Engineer: The surface this nanobody covers is a patch of beta strands, with neighbouring loops and helix residues, on a YdhG-like domain-containing protein from the Terrabacteria group. Numbering runs sequentially along each chain, with no antibody scheme.

The target is: MTDRPPTDRAEATARIDAILAALPDDQQAALRSLRELVAATAPEAEEAISYGVPAFRYHGRSLVGYAGAKAHCSFFPMSGSILDGHREALKAFDMAKGTVRFTPARPLPGDVVIAIVRERMAEIDAARR

The starting binder is: QVQLQESGGGLVQPGGSLRLSCAASGFTLEDGMAYWVRQAPEKGLEWVSTIVGPDGSTYYKDSVKGRFTVSRDNAKNTLYLQMNSLKPEDAAQYYCATFPFDDISGPDYRGQGTQVTVSS

Backbone model:
């Protein structure tokens, strides 16, 4: 007689899994490594789809996002200013405001990804007061 | 200072087409993430489509995939949304938007919007 509630909780996680599974194997592996590093850095964050791309949300705001494309992978810090402080460390990568591109053969340095995620968390925390 | 101005909305019959434009100034659309959102009466903002970076990777909400095409003219710094096979549920105020550059809270930068009305 008891009604069975749905046991699946993470529609966003399942959709991200499907998006990544559809990518070329090397891009899939590179983006899964990035995803894992972000999750470890920000354990309070939840996976989401933001603006059509895989992302993490932290306290109701977009934390970072990432995507695969024809010739590269992208990382989106979801901030207009964070990448400015990482120009030297990322000088070998194509950069724009809010976007850095990489490839499976040249992934983003892990310590820079960690720093970016933590800086974005601090931005969000400061905006919350 | 970032400014966005949408245009190209109007009244169209079901099955018709419209092309929206978004002229940007104060930043370069090619450098980042630009997207379309829409708002129907008494509803929240709904994401529609995104174009990212110099190579122009595109993403679409499932219900518009195959009917809408987002594109960008880098020389004019202008974002476009070609809308085909329009349905009554597509009627909304359409806004283009971009990632906030120096503001981490509140709404993304966006224009005043352009109205799309679909009726016979």
């Amino acid at each position: 007689m008891t009604d069975r509630p749905p046991t699946d909780r993470a529609e966003a996680t399942a959709r991200i899994d499907a998006i990544l599974a559809a990518l070329p194997d090397d891009q899939q592996a590179a983006l899964r490594s990035l995803r894992e590093l972000v999750a470890a850095t920000a354990p309070e964050a939840e996976e989401a789809i933001s603006y059509g791309v895989p992302a993490f949300r932290y306290h109701g705001r977009s934390l970072v996002g990432y995507a695969g494309a024809k010739a590269h992978c992208s990382f989106f810090p979801m901030s207009g200013s964070i990448l400015d402080g990482h120009r030297e460390a990322l000088k070998a990568f194509d950069m724009a405001k809010g976007t850095v591109r990489f490839t499976p053969a040249r992934p983003l340095p892990g310590d820079v990804v960690i720093a970016i995620v933590r800086e974005r968390m601090a931005e969000i925390d400061a905006a919350r007061r | 200072q970032v400014q966005l101005q949408e245009s190209g909305g109007g009244l169209v019959q079901p099955g018709g087409s419209l092309r929206l434009s978004c002229a940007a100034s104060g930043f370069t659309l090619e450098d980042g993430m630009a997207y379309w959102v829409r708002q129907a009466p008494e509803k929240g903002l709904e994401w529609v489509s995104t174009i990212v970076g110099p190579d122009g990777s595109t993403y679409y909400k499932d219900s518009v995939k195959g009917r809408f095409t987002v594109s960008r003219d880098n020389a004019k710094n202008t974002l476009y949304l070609q809308m085909n096979s329009l349905k009554p549920e597509d009627a909304a105020q359409y806004y283009c938007a971009t990632f906030p550059f120096d503001d981490i809270s509140g709404p993304d930068y966006r224009g005043q919007g352009t109205q799309v009305t679909v009726s016979s």

Analyst: Every structure and binding effect we discuss comes from computation, not measurement.

Engineer: Is there any binding penalty from S57F+S105Y?

Analyst: None is predicted, and no bonus either. Both binder serines only graze the target. In CDR2, F57 now rests against target H72, while in CDR3, Y105 lies on target A126 and A127. The binder shifts and its I104 backbone hydrogen-bonds to target R61, but the added contact brings no evident gain. The starting design remains the current lead.

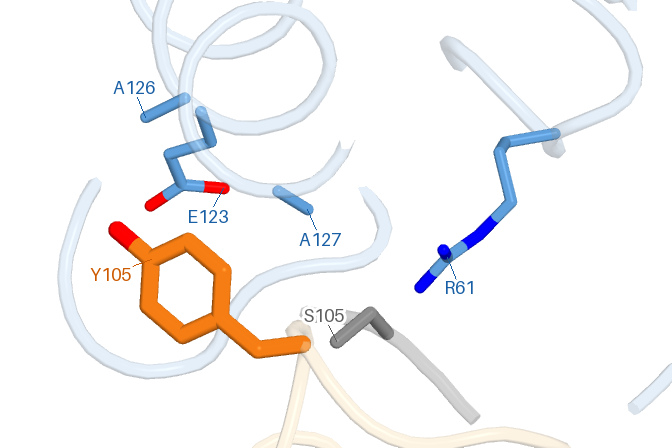
S105Y beside target R61, E123, A126 and A127, with the old side chain gray, the new one orange and target residues blue. Dashes in these pictures mark polar contacts in a single prediction; the text goes by what most predictions agree on, which may be fewer bonds.

Engineer: G32Q+F99L: good idea or bad idea for binding?

Analyst: Neither, really. Predicted binding holds steady, so the pair is set aside. Binder position 32, in CDR1, trades a faint touch on target A96 and T99 for one on K97. In CDR3, leucine gives up the packing of F99 against target M78, which suggests that contact is dispensable in this mutant.

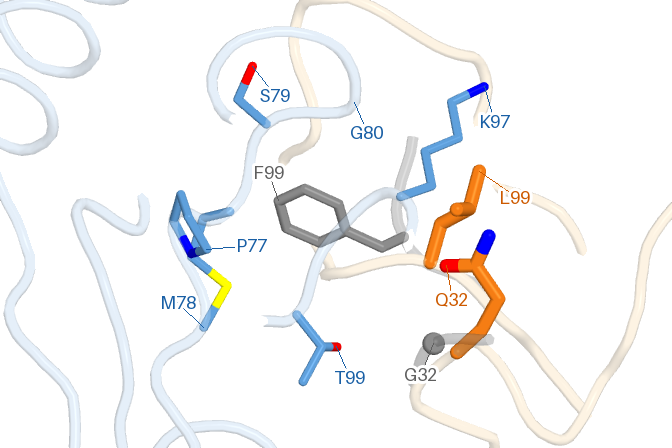
G32Q+F99L with target M78, S79, G80, K97 and T99.

Engineer: Compare Y59H+D108W with the current lead: which binds more tightly?

Analyst: The current lead does, by prediction. Its CDR2 Y59 lies against target G52 and V53 and hydrogen-bonds to the G68 backbone, while its CDR3 D108 hydrogen-bonds to target Y51. The mutant cannot be placed reliably. Either the smaller, more polar histidine or the bulky tryptophan could be responsible.

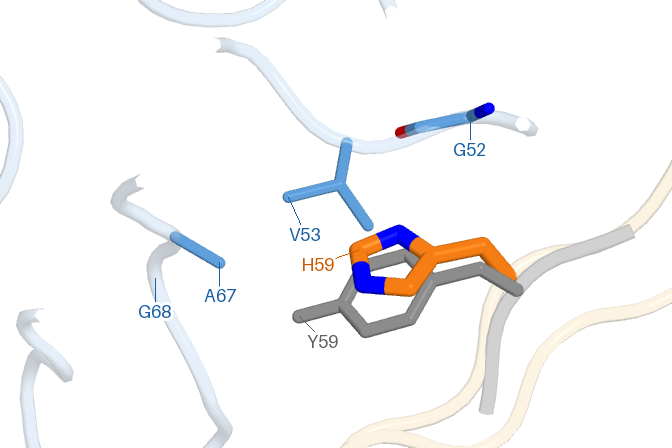
Y59H with target G52, V53, A67 and G68.

Engineer: Would D55E disrupt binding?

Analyst: No, modelled binding looks undisturbed. In CDR2, D55 hydrogen-bonds to target H72, whereas glutamate, a carbon longer with the same charge, packs against it instead. The exchange appears even and is not carried forward.

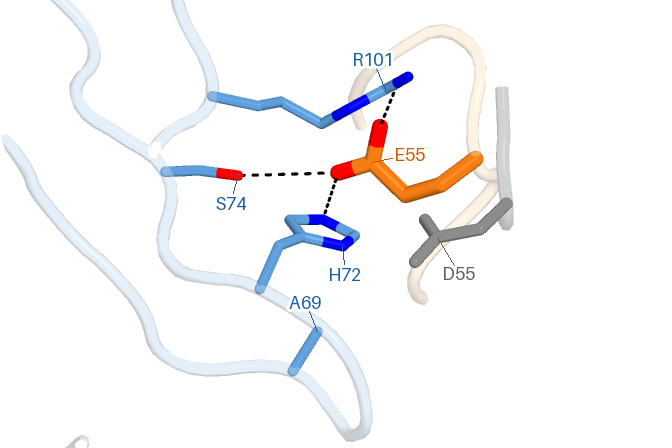
D55E with target A69, H72, S74 and R101.

Engineer: Following P100N, how does the binder compare with the current lead?

Analyst: It is predicted to bind comparably. Neither residue at this CDR3 position keeps a lasting contact with the target, which may explain the tolerance. The binder moves and its Y59 picks up target A67, but the current lead stays.

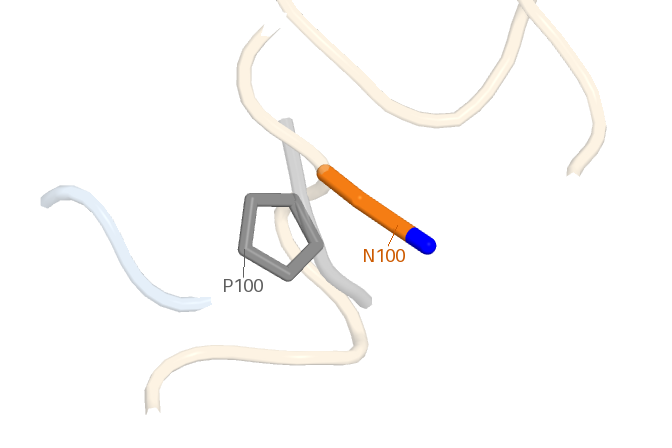
P100N, with no target residue near enough to be drawn.

Engineer: Would F99E+D102F make the binder better?

Analyst: Probably not; the prediction is worse. Within CDR3, F99 leans on target M78, and D102 has no consistent partner. The mutant has no trustworthy bound arrangement. A charge beside the greasy methionine may be costly, but I cannot separate that from replacing the acid at 102 with a ring.

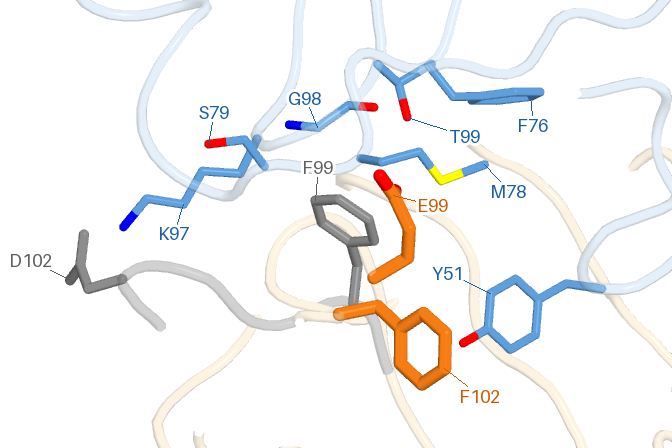
F99E+D102F laid onto the earlier design's pose, with target Y51, F76, M78 and K97.

Engineer: Any binding penalty from Y35M?

Analyst: None; it's a predicted bonus, and this mutant becomes the current lead. Both side chains at this CDR1 position pack against target Y51. With methionine the binder resettles: its T98 backbone hydrogen-bonds to target Y51, its D55 meets target R101, and its Y59 meets target A67. A slimmer, flexible side chain plausibly lets the target tyrosine sit more snugly.

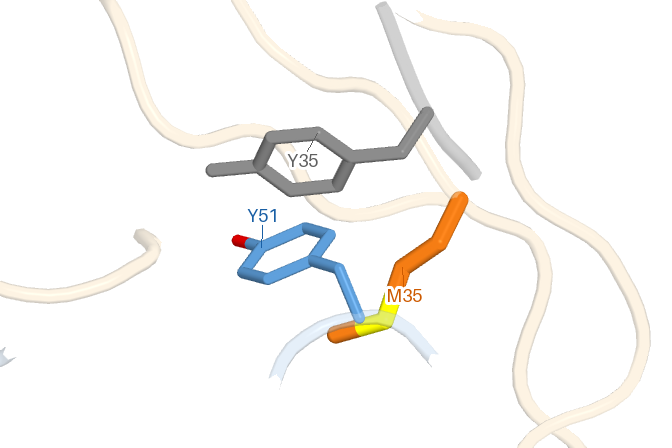
Y35M with target Y51.

Engineer: Is A34M+T50W a good or bad idea for binding?

Analyst: Neither; computed binding is about level, and the pair is not kept. In CDR1, position 34 loses its slight brush with target Y51. In CDR2, W50 preserves the threonine's packing on Y51 and hydrogen bond to its backbone, and also reaches target V53 and F76. The binder shifts, gaining a salt bridge from its D102 to target R120, while its M33 leaves target Y51 and M78. Such gains and losses may cancel.

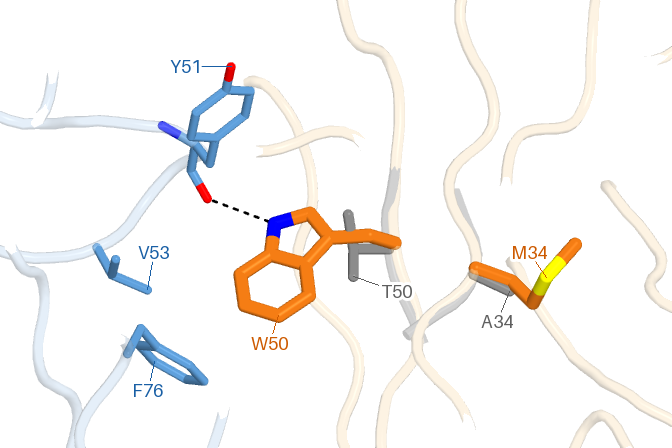
A34M+T50W with target Y51, V53 and F76, the old binder laid onto the new pose.

Engineer: Which binds more tightly, T50M+F101L or the current lead?

Analyst: The current lead, by a wide predicted margin. Binder T50 hydrogen-bonds to the backbone of target Y51, and methionine has no hydroxyl for that job. In CDR3, F101 nestles against target M78, K97 and G98 and bonds backbone to backbone with G80; leucine offers less surface there. The mutant's placement is too uncertain to show which change matters.

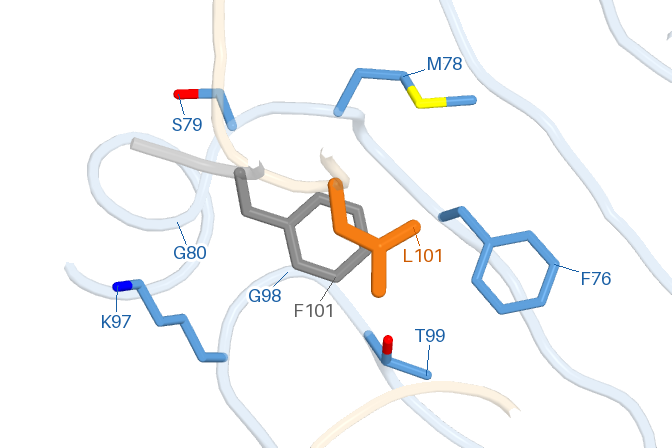
F101L with target F76, M78, G80, K97 and G98.

Engineer: Would V52Y+A97L disrupt binding?

Analyst: Yes, it is expected to be severely disrupted. Binder V52, in CDR2, sits against target F76, and binder A97, at the base of CDR3, just reaches target Y51. Both replacements are larger, so crowding is a reasonable guess, though no dependable complex emerges to confirm it.

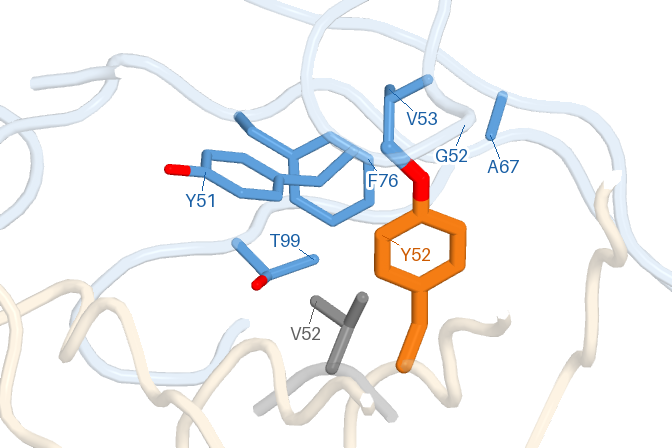
V52Y with target Y51, V53, A67 and F76.

Engineer: After Y59F+F99D, how does binding compare?

Analyst: It is modelled as worse than the current lead's. Binder F59 retains the packing on target V53 and A67. Binder D99, however, loses the phenylalanine's hold on target Y51 and M78, including its backbone hydrogen bond to Y51. The binder moves, and its M33, T98 and F101 lose contacts too. That points toward the aspartate, although neither mutation is tested alone.

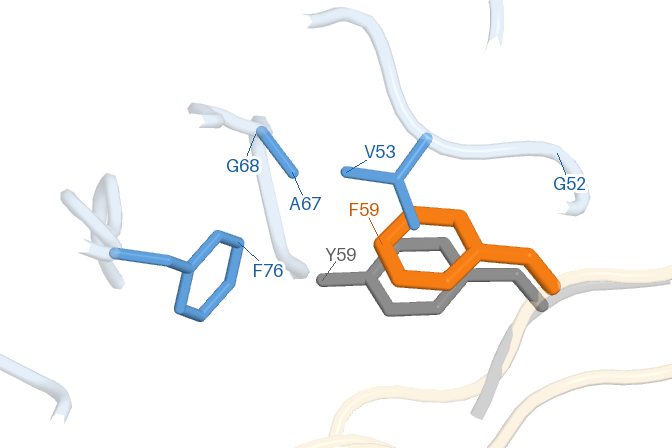
Y59F with target G52, V53, A67, G68 and F76.

Engineer: Would F101N improve the binder?

Analyst: Probably not; predicted binding is weaker. The small, polar asparagine only skims target M78, S79 and G80, without the ring's packing or the backbone bond to G80. The binder shifts, and new contacts from its F99 and P100 apparently do not compensate. This site seems to need a large nonpolar side chain.

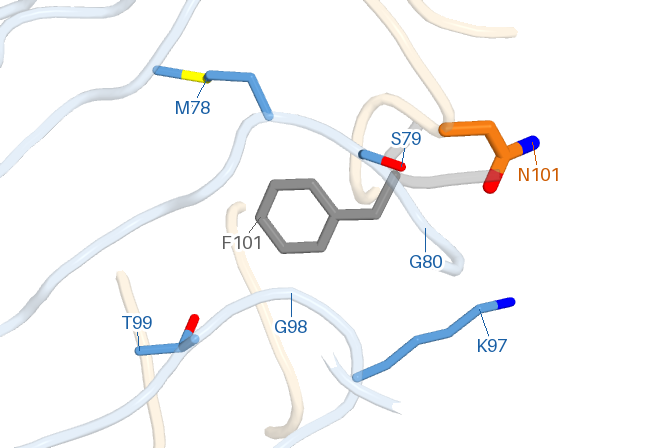
F101N with target M78, S79, G80, K97 and G98.

Engineer: Does I104P carry a binding penalty?

Analyst: No, it brings a large predicted bonus and joins Y35M in the current lead. In CDR3, isoleucine packs against target E123. Proline instead rests on target S79, with its backbone hydrogen-bonded to target R120, and the binder's G106 backbone gains a bond to target R61. Proline restricts the backbone, so it may hold the loop with its carbonyls facing those arginines.

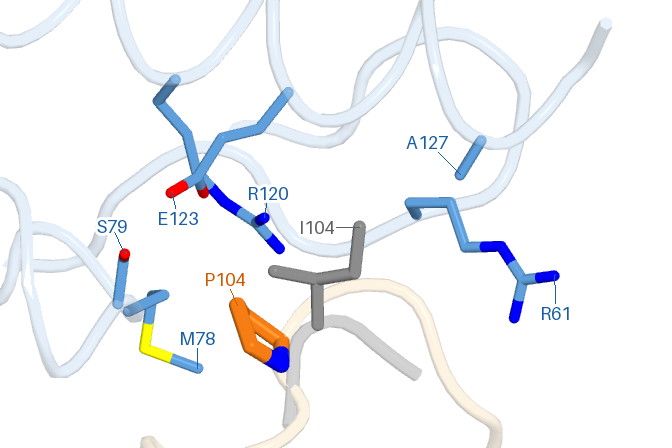
I104P with target R61, S79, R120 and E123.

Engineer: D55E+S57D: good idea or bad?

Analyst: Good idea; computed affinity rises, and both enter the current lead. In CDR2, S57 hydrogen-bonds to target R101, whereas D57 forms a salt bridge with it and hydrogen-bonds to target H72 and S74. Binder position 55 gives up its own salt bridge to R101 but still packs there, and bonds to target T99. The gain comes despite E55 approaching the like-charged target D94, and binder D31 losing a salt bridge to target K97. I suspect D57 drives it, since D55E alone looks neutral, but that comparison uses the starting design.

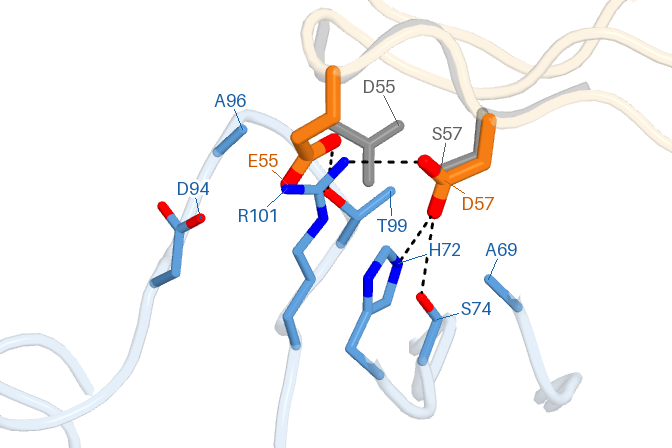
D55E+S57D with target H72, S74, D94, T99 and R101.

Engineer: Between Y59V and the current lead, which binds more tightly?

Analyst: The current lead is predicted to, by far. Binder Y59 covers target V53 and A67, while valine hardly reaches target G52 and V53. The short, branched side chain probably cannot span the distance that the ring does.

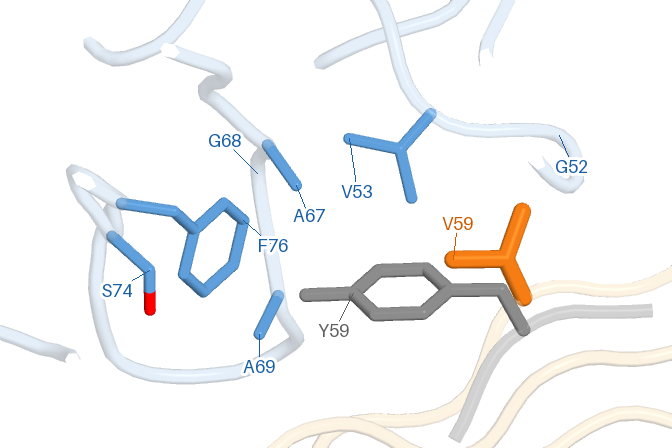
Y59V with target G52, V53, A67 and G68.

Engineer: Would F99W disrupt binding?

Analyst: Yes, heavily, in the prediction. Tryptophan still contacts target Y51 and M78, and binder Y59 even gains target F76. But the backbones of binder residues 98 and 99 lose their hydrogen bonds to Y51, and binder D102 stops packing against target K97. The larger ring may push CDR3 out of position.

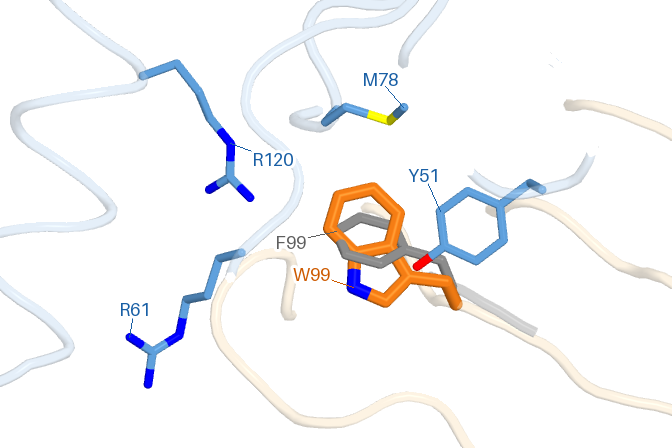
F99W with target Y51, R61, M78 and R120.

Engineer: Which design ranks highest overall?

Analyst: The one carrying Y35M+D55E+S57D+I104P. It is predicted to bind far better than the start, with a confidently modelled interface. Its sequence is: QVQLQESGGGLVQPGGSLRLSCAASGFTLEDGMAMWVRQAPEKGLEWVSTIVGPEGDTYYKDSVKGRFTVSRDNAKNTLYLQMNSLKPEDAAQYYCATFPFDDPSGPDYRGQGTQVTVSS

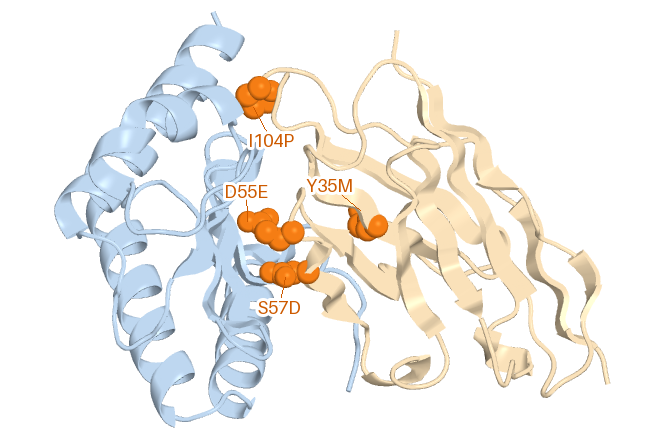
The whole final complex, with the target pale blue, the binder pale orange and the side chains that differ from the start as orange spheres.

Engineer: So what does this target want from a binder?

Analyst: The predictions favor a close fit around target Y51, with packing from binder M33, M35, W47 and F99, and hydrogen bonds from T50, D108 and the backbone at 98 and 99. Methionine suits position 35 better than tyrosine. They also favor aromatic rings at binder 59, over target V53 and A67, and at binder 101, against target M78 and K97. Acids at binder 55 and 57 suit the polar patch around target R101, and proline at binder 104 suits a loop that offers its backbone to target R61 and R120.

They argue against shrinking binder 59 or 101 and against tryptophan at 99. Acids at 99, the combination T50M+F101L and extra bulk at binder 52 and 97 also look unfavorable, though that evidence comes only from paired mutations. Larger rings at binder 50, 57 or 105 add contact without any predicted gain in the mutants tried.